The starting design is a 120-residue nanobody (VHH) modelled against lactate dehydrogenase from Epilithonimonas, of which the sequence here may be a single domain. All structures and binding outcomes below are computed predictions, not measurements.

Target: MKVIIYNISQDTKKSLALLNRKKHKITIITDPLKDNNMHFSDEKDAVICDETSISPSIVGKLNSFGVKYLILRSMKQLPLQLANSEYHGLKCSKIEIDDSGSEAFQMIKILDAWQAESMT

Starting design: EVQLVESGGGLVQAGGSLRLSCAASGFTISDNTMYWYRQAPGKEREWVAAIRPSGSTYYADSVKGRFTISRDNSKNTVYLQMNSLKPEDTAVYYCNVLIQLDYIDTKLYWGQGTQVTVSS

Predicted starting complex, target first:
């Protein structure tokens, strides 16, 4: 899949490079997702960003860009009302930000599962 | 080496028109989405327009119907035709491109900008 990821650490980027093994084409933007950089999501399949970056306006624009999948990074475990649900036409999953660096593994696992589902 | 050079800025009265150019070197513009941004004094950079590799275009709401992005692939040059200019369009205009260098390695390139000043 074509994936864009906003606001991740260099350690997470290094882990993604190892775990991804050239499966997904991953674009990394060092800044948080916001109105002035969201257009880089155009023609991407999946967006990964901080939960605090999402608004109804931003989701609508992501949909118009052809984005189908959304992974939200959260500092807190919140009720999974967005987990395994569609949010304005996007398939959405949430991951917890972890000090162990397990984020990269969870991202790849979710992306692989979605890619496998889309091939059926 | 990737370079982007904007030109065609200047002083124009409200209701007037200008055409900006972005001469690109070091990459092929038709292989990448090309963007125009602007930055007014004291404000963040604002996305304005984009042209996809396919040739399809999209615009920020504030300029839709007034601005047209286009390209000449033989000259490796992107254009912004600005009509019905308003004082609010006064800004430095930048072209930019996000280039995917590897499965995870991407780089964002900016031009130096060209000043557009719209007088009332």
């Amino acid at each position: 899949m074509k994936v864009i990821i906003y606001n991740i650490s260099q350690d997470t980027k290094k882990s993604l490079a190892l775990l991804n093994r050239k499966k997904h084409k991953i674009t990394i933007i060092t800044d948080p997702l916001k109105d002035n950089n969201m257009h880089f999501s155009d023609e991407k399949d999946a967006v990964i960003c901080d939960e605090t970056s999402i608004s109804p306006s931003i989701v609508g624009k992501l949909n118009s860009f052809g984005v189908k999948y959304l992974i939200l990074r959260s500092m807190k475990q919140l009720p999974l009302q967005l987990a395994n649900s569609e949010y304005h036409g996007l398939k959405c999953s949430k991951i917890e930000i972890d000090d162990s660096g397990s984020e990269a593994f969870q991202m790849i696992k979710i992306l692989d599962a979605w890619q496998a589902e889309s091939m059926t | 080496e990737v370079q982007l050079v904007e030109s065609g800025g200047g002083l124009v009265q409200a209701g007037g028109s200008l055409r900006l150019s972005c001469a690109a070197s070091g990459f092929t513009i038709s292989d990448n989405t090309m963007y125009w941004y602007r930055q007014a004094p004291g404000k963040e950079r604002e996305w304005v327009a984009a042209i996809r590799p396919s040739g399809s275009t999209y615009y920020a709401d504030s300029v839709k119907g007034r601005f047209t992005i286009s390209r000449d692939n033989s000259k490796n040059t992107v254009y912004l035709q600005m009509n019905s200019l308003k004082p609010e369009d006064t800004a430095v205009y930048y072209c930019n491109v996000l280039i995917q260098l590897d499965y995870i390695d991407t780089k964002l390139y900016w031009g130096q900008g060209t000043q557009v000043t719209v007088s009332s």

Residues are numbered sequentially along each chain, not by an antibody scheme. The binder sits across two neighboring patches of the target. At one, binder Y35 (CDR1) and framework residues Y37, E44 and W47 gather around target N36, H39 and F40, while CDR2 residues R52 and Y58 meet target D42 and its surroundings. At the other, CDR3 runs along the target strand containing K25, I26 and T27 and reaches the helix bearing K13, L16 and A17.

## Trial 1: Y35F, R52H, I104V

Three binder residues change together. Y35 rests against target H39 and F40, R52 forms a salt bridge with target D42 and touches E43, and I104 meets target K13, L16, A17 and I26. Under these substitutions, predicted affinity goes down, and the start remains the working design.

F35 keeps the same partners, H52 hydrogen bonds to both acidic residues, and V104 exchanges target K13 for N20. Binder D105 gains a salt bridge with K13. Losing the bridge to D42 is a plausible cost, but this trial cannot separate the three effects.

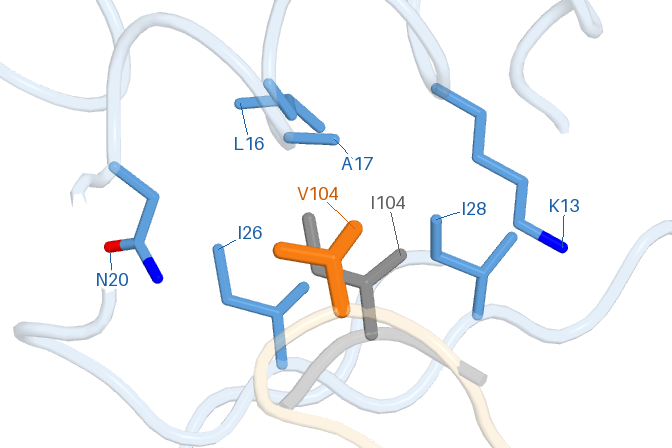
I104V is shown among target K13, L16, A17, N20 and I26, with the old side chain gray, the new one orange and target residues blue. In every panel, a dashed line is a polar contact in that particular model; only those that persist from model to model count as bonds in the text.

## Trial 2: Y35Q, Q100G, Y103W

Binder Y35 lies against target H39 and F40. In CDR3, Q100 hydrogen bonds to target T27 and the I26 backbone, and Y103 touches target K22 and K25 while pairing backbones with I26. With all three replaced, the binder is predicted to bind far less readily, and the variant is dropped.

It has no reliable placement on the target. Removing an aromatic ring and the glutamine's hydrogen bonds could each matter, as could the flexibility of glycine.

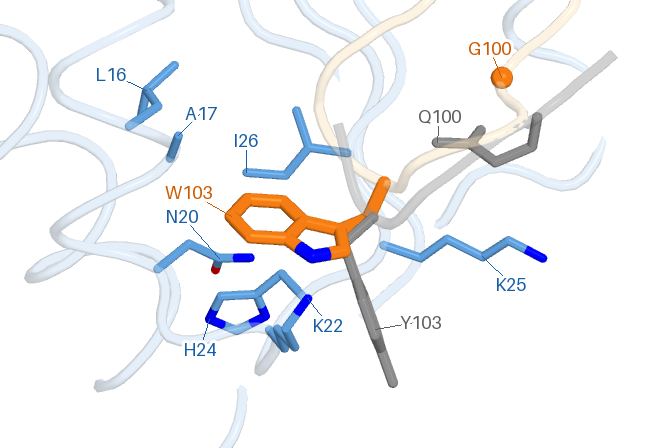
Y103W and Q100G are shown near target N20, K22, H24, K25 and I26.

## Trial 3: Y35L, Y58H, Y103N

Three binder tyrosines are replaced: Y35 beside target H39 and F40, Y103 beside target K22 and K25, and Y58, which hydrogen bonds to target D42 and the H39 backbone and touches F65. Against the working design, the computed result is far worse, and nothing is kept.

The modelled complex is too uncertain to supply contacts. Each new side chain is smaller, so lost aromatic surface is a possible cause, with no single position implicated.

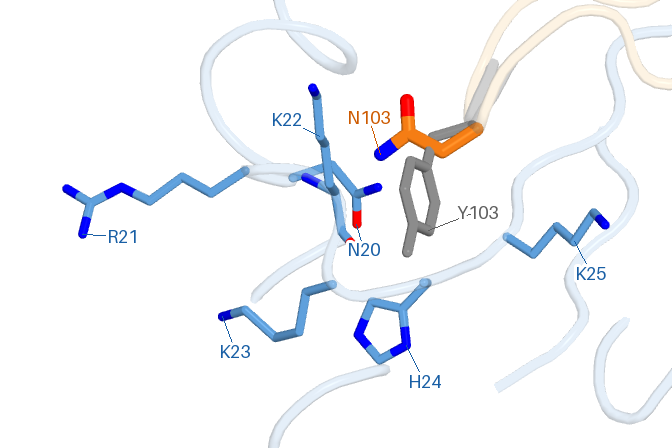
Y103N is shown beside the target stretch from N20 to K25.

## Trial 4: I104V

This substitution alone removes a methyl group from binder I104, which contacts target K13, L16, A17 and I26. Under I104V, predicted affinity holds roughly steady, and the working design keeps isoleucine.

Valine touches target L16, A17, N20 and I26, and binder T106 gains a hydrogen bond to the target I28 backbone. The space between helix and strand appears to accept either branched hydrophobic residue, which points to the other substitutions as the source of the decline in trial 1.

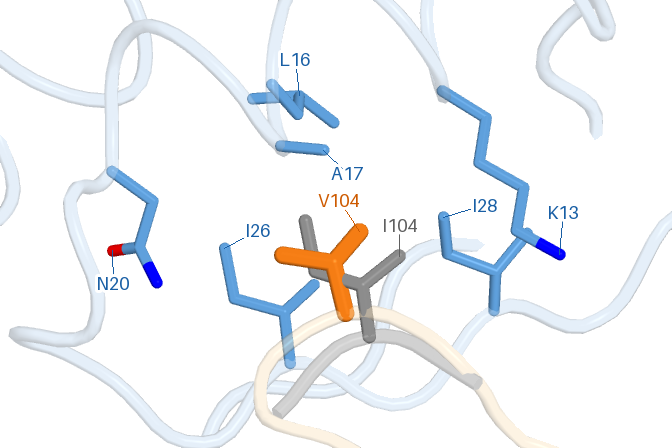
I104V is shown with target K13, L16, A17, N20, I26 and I28.

## Trial 5: L98N

Binder L98, in CDR3, lies against both target T27 and F40. Carrying L98N, the binder is expected to bind less readily, so leucine stays.

Asparagine retains F40 but loses T27, and the hydrogen bond to the target H39 backbone passes from binder Y58 to Y35. A polar amide is probably a poor replacement for hydrocarbon beside a phenyl ring, since it sheds water without gaining an evident bonding partner.

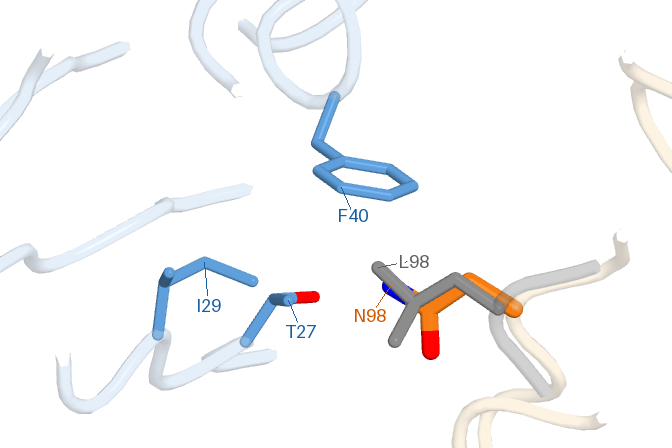
L98N is shown with target T27, I29 and F40.

## Trial 6: Y103T

Threonine replaces binder Y103, which lies along target K22 and K25 and shares a backbone hydrogen bond with I26. Relative to the working design, the prediction is about equivalent, and the substitution is not adopted.

T103 gives up K25 but keeps K22 and the backbone bond. Among other shifts, binder Y37 loses contact with target H39. The ring at 103 seems dispensable, perhaps because the backbone pairing does not depend on it.

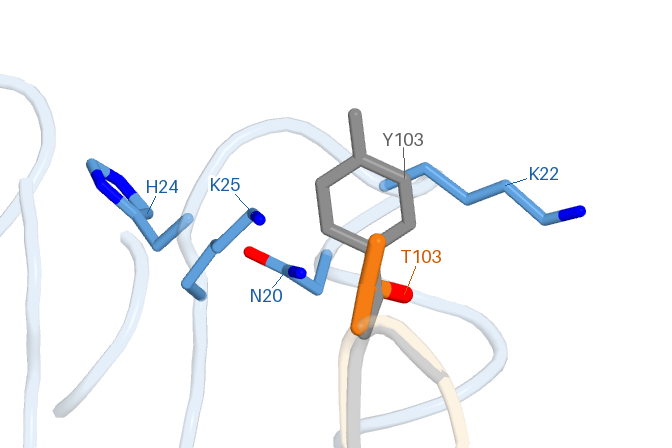
Y103T is shown with target N20, K22, H24 and K25.

## Trial 7: R52H

Binder R52 sits against target D42 and E43, forming a salt bridge with D42. Under R52H alone, modelled affinity falls, and arginine is retained.

Histidine hydrogen bonds to both carboxylates but makes no salt bridge, and binder Y37 and Y58 lose hydrogen bonds to target H39. Being mostly uncharged at neutral pH, histidine likely complements this acidic loop less well. This substitution could account for the decline in trial 1.

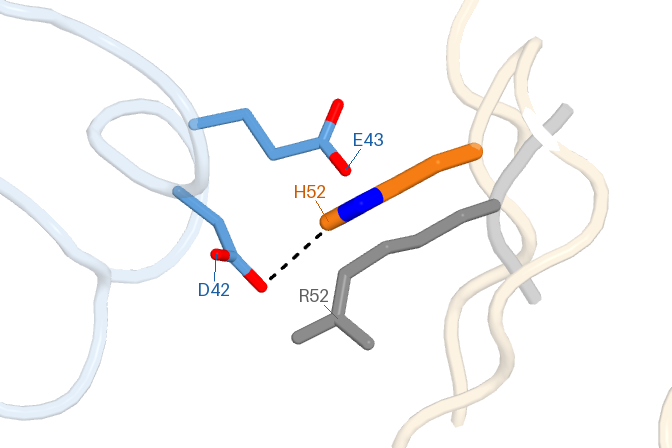
R52H is shown with target D42 and E43.

## Trial 8: R52E, N96T, L98Y

In the working design, R52 pairs with target D42, CDR3 residue N96 only grazes target F40, and L98 contacts target T27 and F40. With these substitutions, the binder is predicted to engage the target far less readily, and all three are discarded.

No dependable bound arrangement emerges. Glutamate would bring negative charge up to target D42 and E43, and tyrosine might crowd F40, but neither effect is isolated.

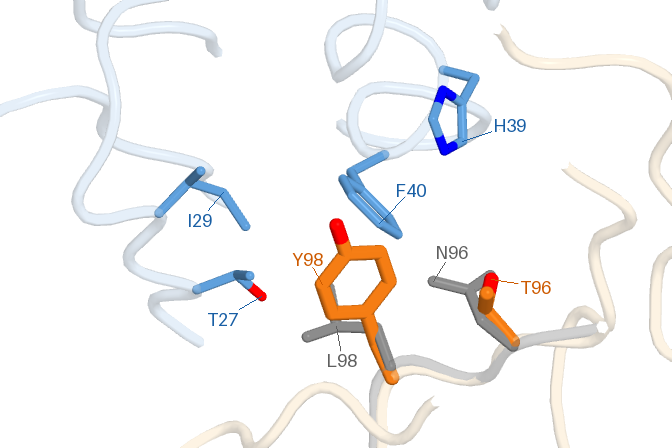
L98Y and N96T are shown near target T27, I29, H39 and F40, with the variant laid onto the earlier design's pose.

## Trial 9: Y35L, Q100M, Y103N

These substitutions affect binder Y35 at target H39 and F40, Q100 with its hydrogen bonds to target I26 and T27, and Y103 at target K22, K25 and I26. Compared with the working design, the variant is computed to be far worse and is set aside.

Its position on the target is unresolved. Methionine cannot reproduce the hydrogen bonding of glutamine, and leucine lacks the ring of tyrosine. Trials 2 and 3 also remove the ring at 35 and also fall sharply, although always alongside other changes.

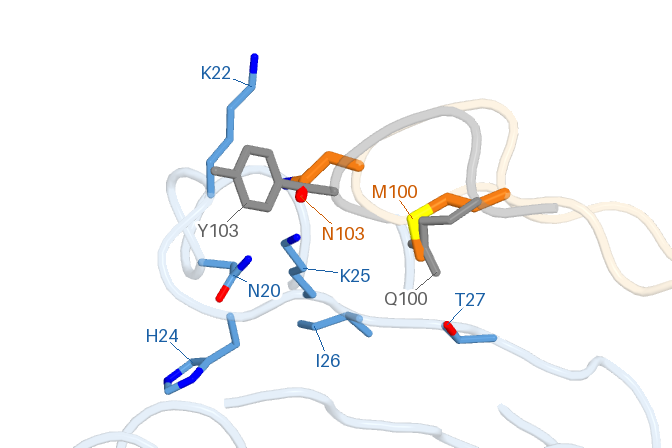
Y103N and Q100M are shown with target K22, K25, I26 and T27.

## Trial 10: R52Y

An aromatic ring replaces binder R52, the positive charge facing target D42 and E43. Under R52Y, predicted affinity drops steeply, and the working design is unchanged.

The binder can no longer be placed with confidence, so new contacts cannot be read. Charge loss alone seems insufficient to explain this, because histidine costs less. The bulky, rigid ring may also fit poorly against the acidic loop.

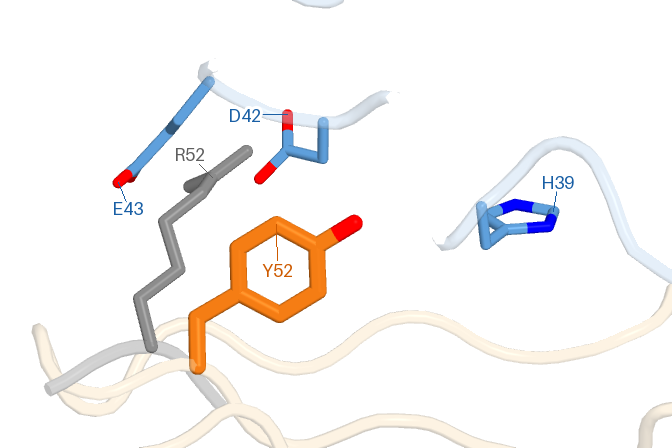
R52Y is shown with target H39, D42 and E43.

## Trial 11: R52L

Leucine takes the place of binder R52, the salt bridge partner of target D42. Bearing R52L, the binder is expected to bind less readily, and arginine again stays.

L52 still touches target D42 and E43 but makes no polar bond to either. As with histidine, binder Y37 and Y58 lose hydrogen bonds to target H39. Together, the variants at 52 suggest that this site favors a positive charge on a long, flexible side chain.

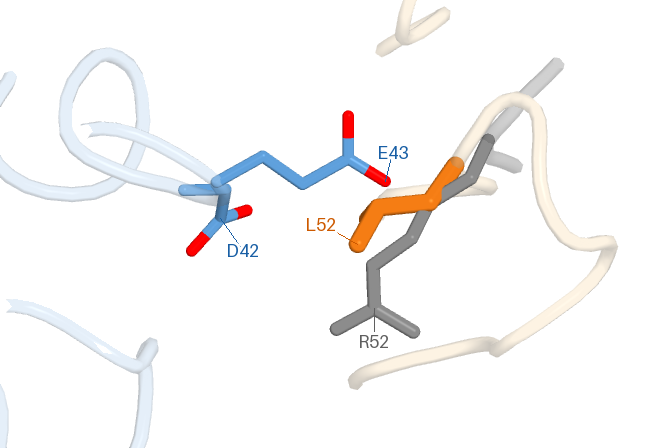
R52L is shown beside target D42 and E43.

## Trial 12: L108E

Binder L108, late in CDR3, leans on target F40. Set against the working design, L108E is predicted to be worse and is not kept.

Glutamate makes only marginal contact with F40, and no other contacts change. The likely cost is the loss of hydrophobic cover for the phenyl ring, which has little to offer a carboxylate.

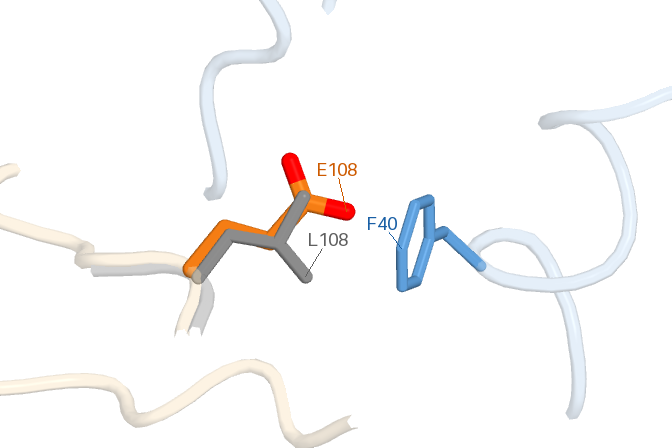
L108E is shown with target F40.

## Trial 13: Y58R, I104L, D105T

Binder Y58 engages target H39, D42 and F65, I104 lies between the target helix and I26, and D105 just brushes target K13. Under the three substitutions, computed affinity goes down sharply, and none is carried forward.

The prediction yields no trustworthy interface. Arginine may fail to reproduce the tyrosine's fit despite the nearby acid, or the different branching of leucine may suit its site poorly. The individual contributions remain unknown.

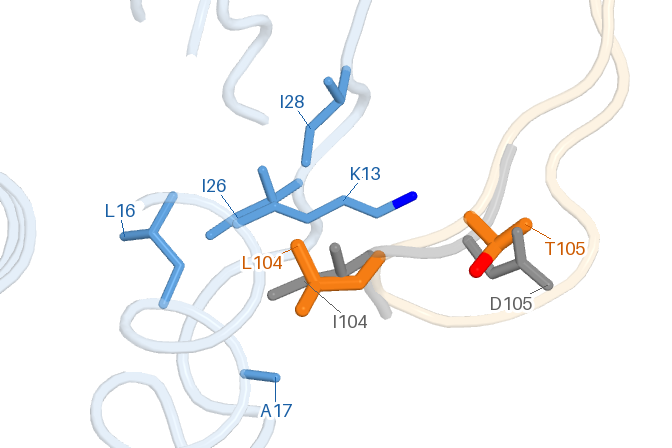
I104L and D105T are shown with target K13, L16, A17, I26 and I28.

## Trial 14: L98I

Binder L98, in contact with target T27 and F40, is exchanged for its isomer. With L98I, the binder is predicted to bind more readily, and this variant becomes the working design.

Isoleucine touches the same two residues. Around it, binder Y37 and N96 settle against target F40, and Y35 gains a hydrogen bond to the target H39 backbone, while Y37 loses H39 and Y58 loses target F65. Branching closer to the backbone may let the binder close more snugly around F40 while preserving the hydrophobic character that asparagine lacks.

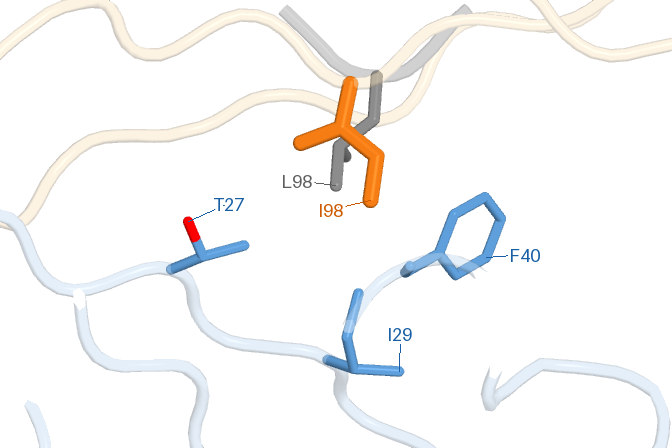
L98I is shown with target T27, I29 and F40.

## Trial 15: Y103W

A larger ring replaces binder Y103, which borders target K22 and K25 and pairs backbones with I26. Against the new working design, the computed outcome is about the same, so tyrosine remains.

Tryptophan preserves these contacts and adds target H24. The extra surface brings no evident benefit, consistent with the indication from trial 6 that bulk matters little here.

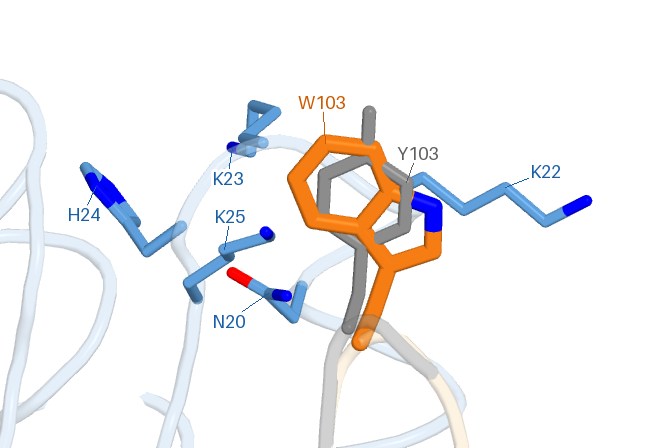
Y103W is shown with target N20, K22, K23, H24 and K25.

## Trial 16: I104V

Valine is now tested alongside I98, in a design where binder I104 touches target L16, A17 and I26. Under I104V, expected affinity is essentially level, and the substitution is not retained.

V104 adds target N20, binder Y103 reaches target K23, and binder D105 forms a salt bridge with target K13. As in trial 4, the two side chains appear interchangeable, and added contacts do not necessarily improve the prediction.

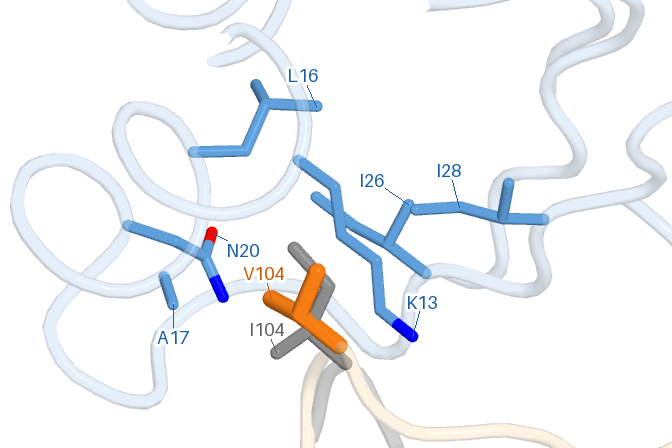
I104V is shown among target K13, L16, A17, N20, I26 and I28.

## Trial 17: L101Y, Y103D, I104V

All three substitutions fall in CDR3. Binder L101 has no consistent target contact, Y103 meets target K22, K25 and the I26 backbone, and I104 touches target L16, A17 and I26. So modified, the binder is predicted to bind more readily, and all three enter the working design.

Y101 still has no steady partner, and V104 adds target N20. D103 keeps the K22 contact and I26 pairing while gaining hydrogen bonds to target N20 and the K22 backbone. Neighboring binder D102 forms a salt bridge with K22. This polar network is a plausible source of the gain, though the trial alone cannot assign credit.

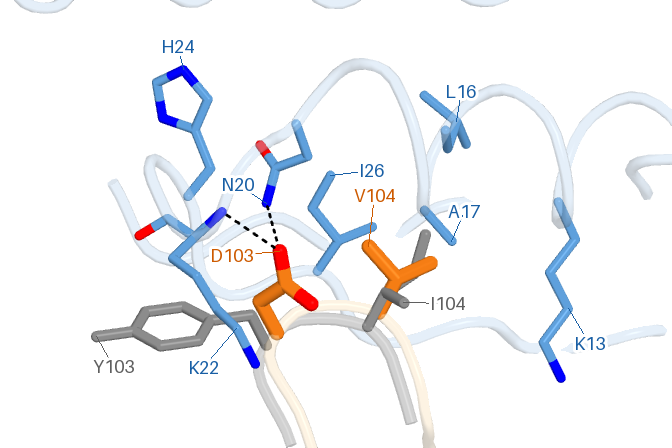
Y103D and I104V are shown with target L16, A17, N20, K22 and I26.

## Trial 18: D103Y

Binder D103, hydrogen bonded to target N20 and the backbones of K22 and I26, reverts to tyrosine while Y101 and V104 remain. Relative to the working design, the modelled result is worse, and aspartate stays.

Tyrosine spreads over target K22 through K25 and keeps the I26 pairing, but the other hydrogen bonds disappear, as does the salt bridge from binder D102. The reversion isolates a contribution from aspartate in this setting. Since threonine, tyrosine and tryptophan behave alike in earlier single substitutions, its advantage probably comes from specific polar bonds and negative charge beside a lysine-rich loop.

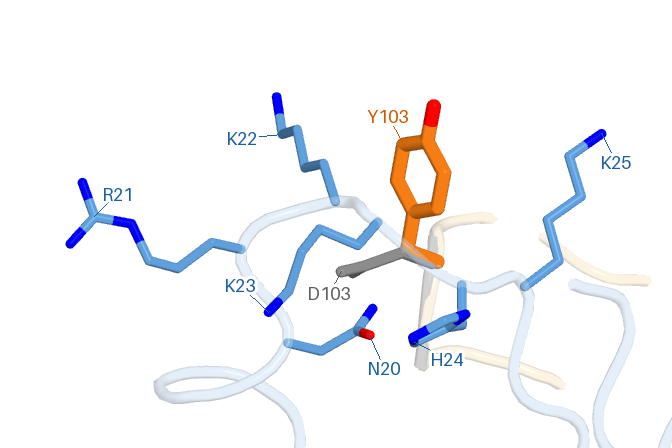
D103Y is shown along target residues N20 through K25.

## Trial 19: T106N

Binder T106, in CDR3, rests on target T27 and hydrogen bonds to the I28 backbone. Under T106N, predicted affinity goes up, and the substitution joins the working design.

Asparagine makes the same contacts, and the only gain elsewhere is close contact between binder R52 and target D42. The amide may offer better hydrogen bond geometry, but the contacts do not clearly explain the result.

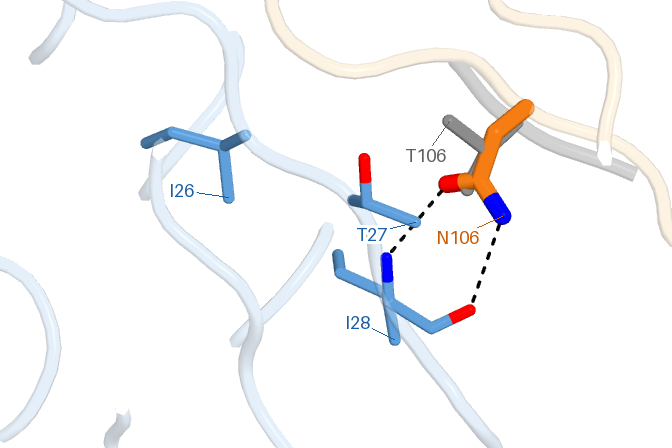
T106N is shown with target I26, T27 and I28.

## The final design and what the target favors

The best design overall is that of trial 19, which carries L98I, L101Y, Y103D, I104V and T106N. It is predicted to bind far better than the start, and its interface is modelled with confidence.

Final design: EVQLVESGGGLVQAGGSLRLSCAASGFTISDNTMYWYRQAPGKEREWVAAIRPSGSTYYADSVKGRFTISRDNSKNTVYLQMNSLKPEDTAVYYCNVIIQYDDVDNKLYWGQGTQVTVSS

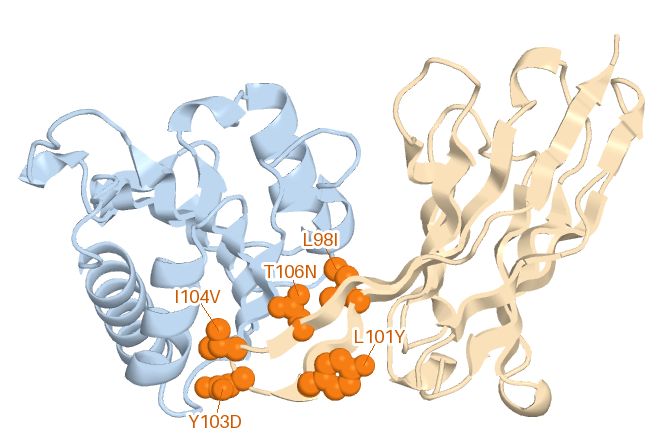
The whole final complex is shown with the target pale blue, the binder pale orange and the side chains that differ from the start as orange spheres.

Around target F40, the predictions favor hydrophobic side chains, with isoleucine at binder 98 and leucine at 108. Asparagine at the former and glutamate at the latter each weaken predicted binding. Opposite target D42 and E43, they favor arginine at binder 52 over histidine, leucine and especially tyrosine. Binder Y35 and Y58 supply rings and hydrogen bonds at target H39, and Q100 bonds to the target strand. These three appear worth preserving, although they are changed only in combinations. Framework residues Y37, E44, R45 and W47 add contacts around target N36, H39 and F40 but remain untested.

Along the target strand and helix, the predictions favor a CDR3 that keeps its backbone pairing with target I26. They prefer aspartate at binder 103 near target N20 and K22, either valine or isoleucine at 104 against target L16 and A17, and asparagine at 106 beside target T27 and I28. Binder Y101 has no demonstrated role, and extra aromatic bulk at 103 offers no computed advantage. The substitutions most clearly disfavored are those that remove the positive charge facing the acidic loop or replace the aliphatic cover of target F40 with polar groups.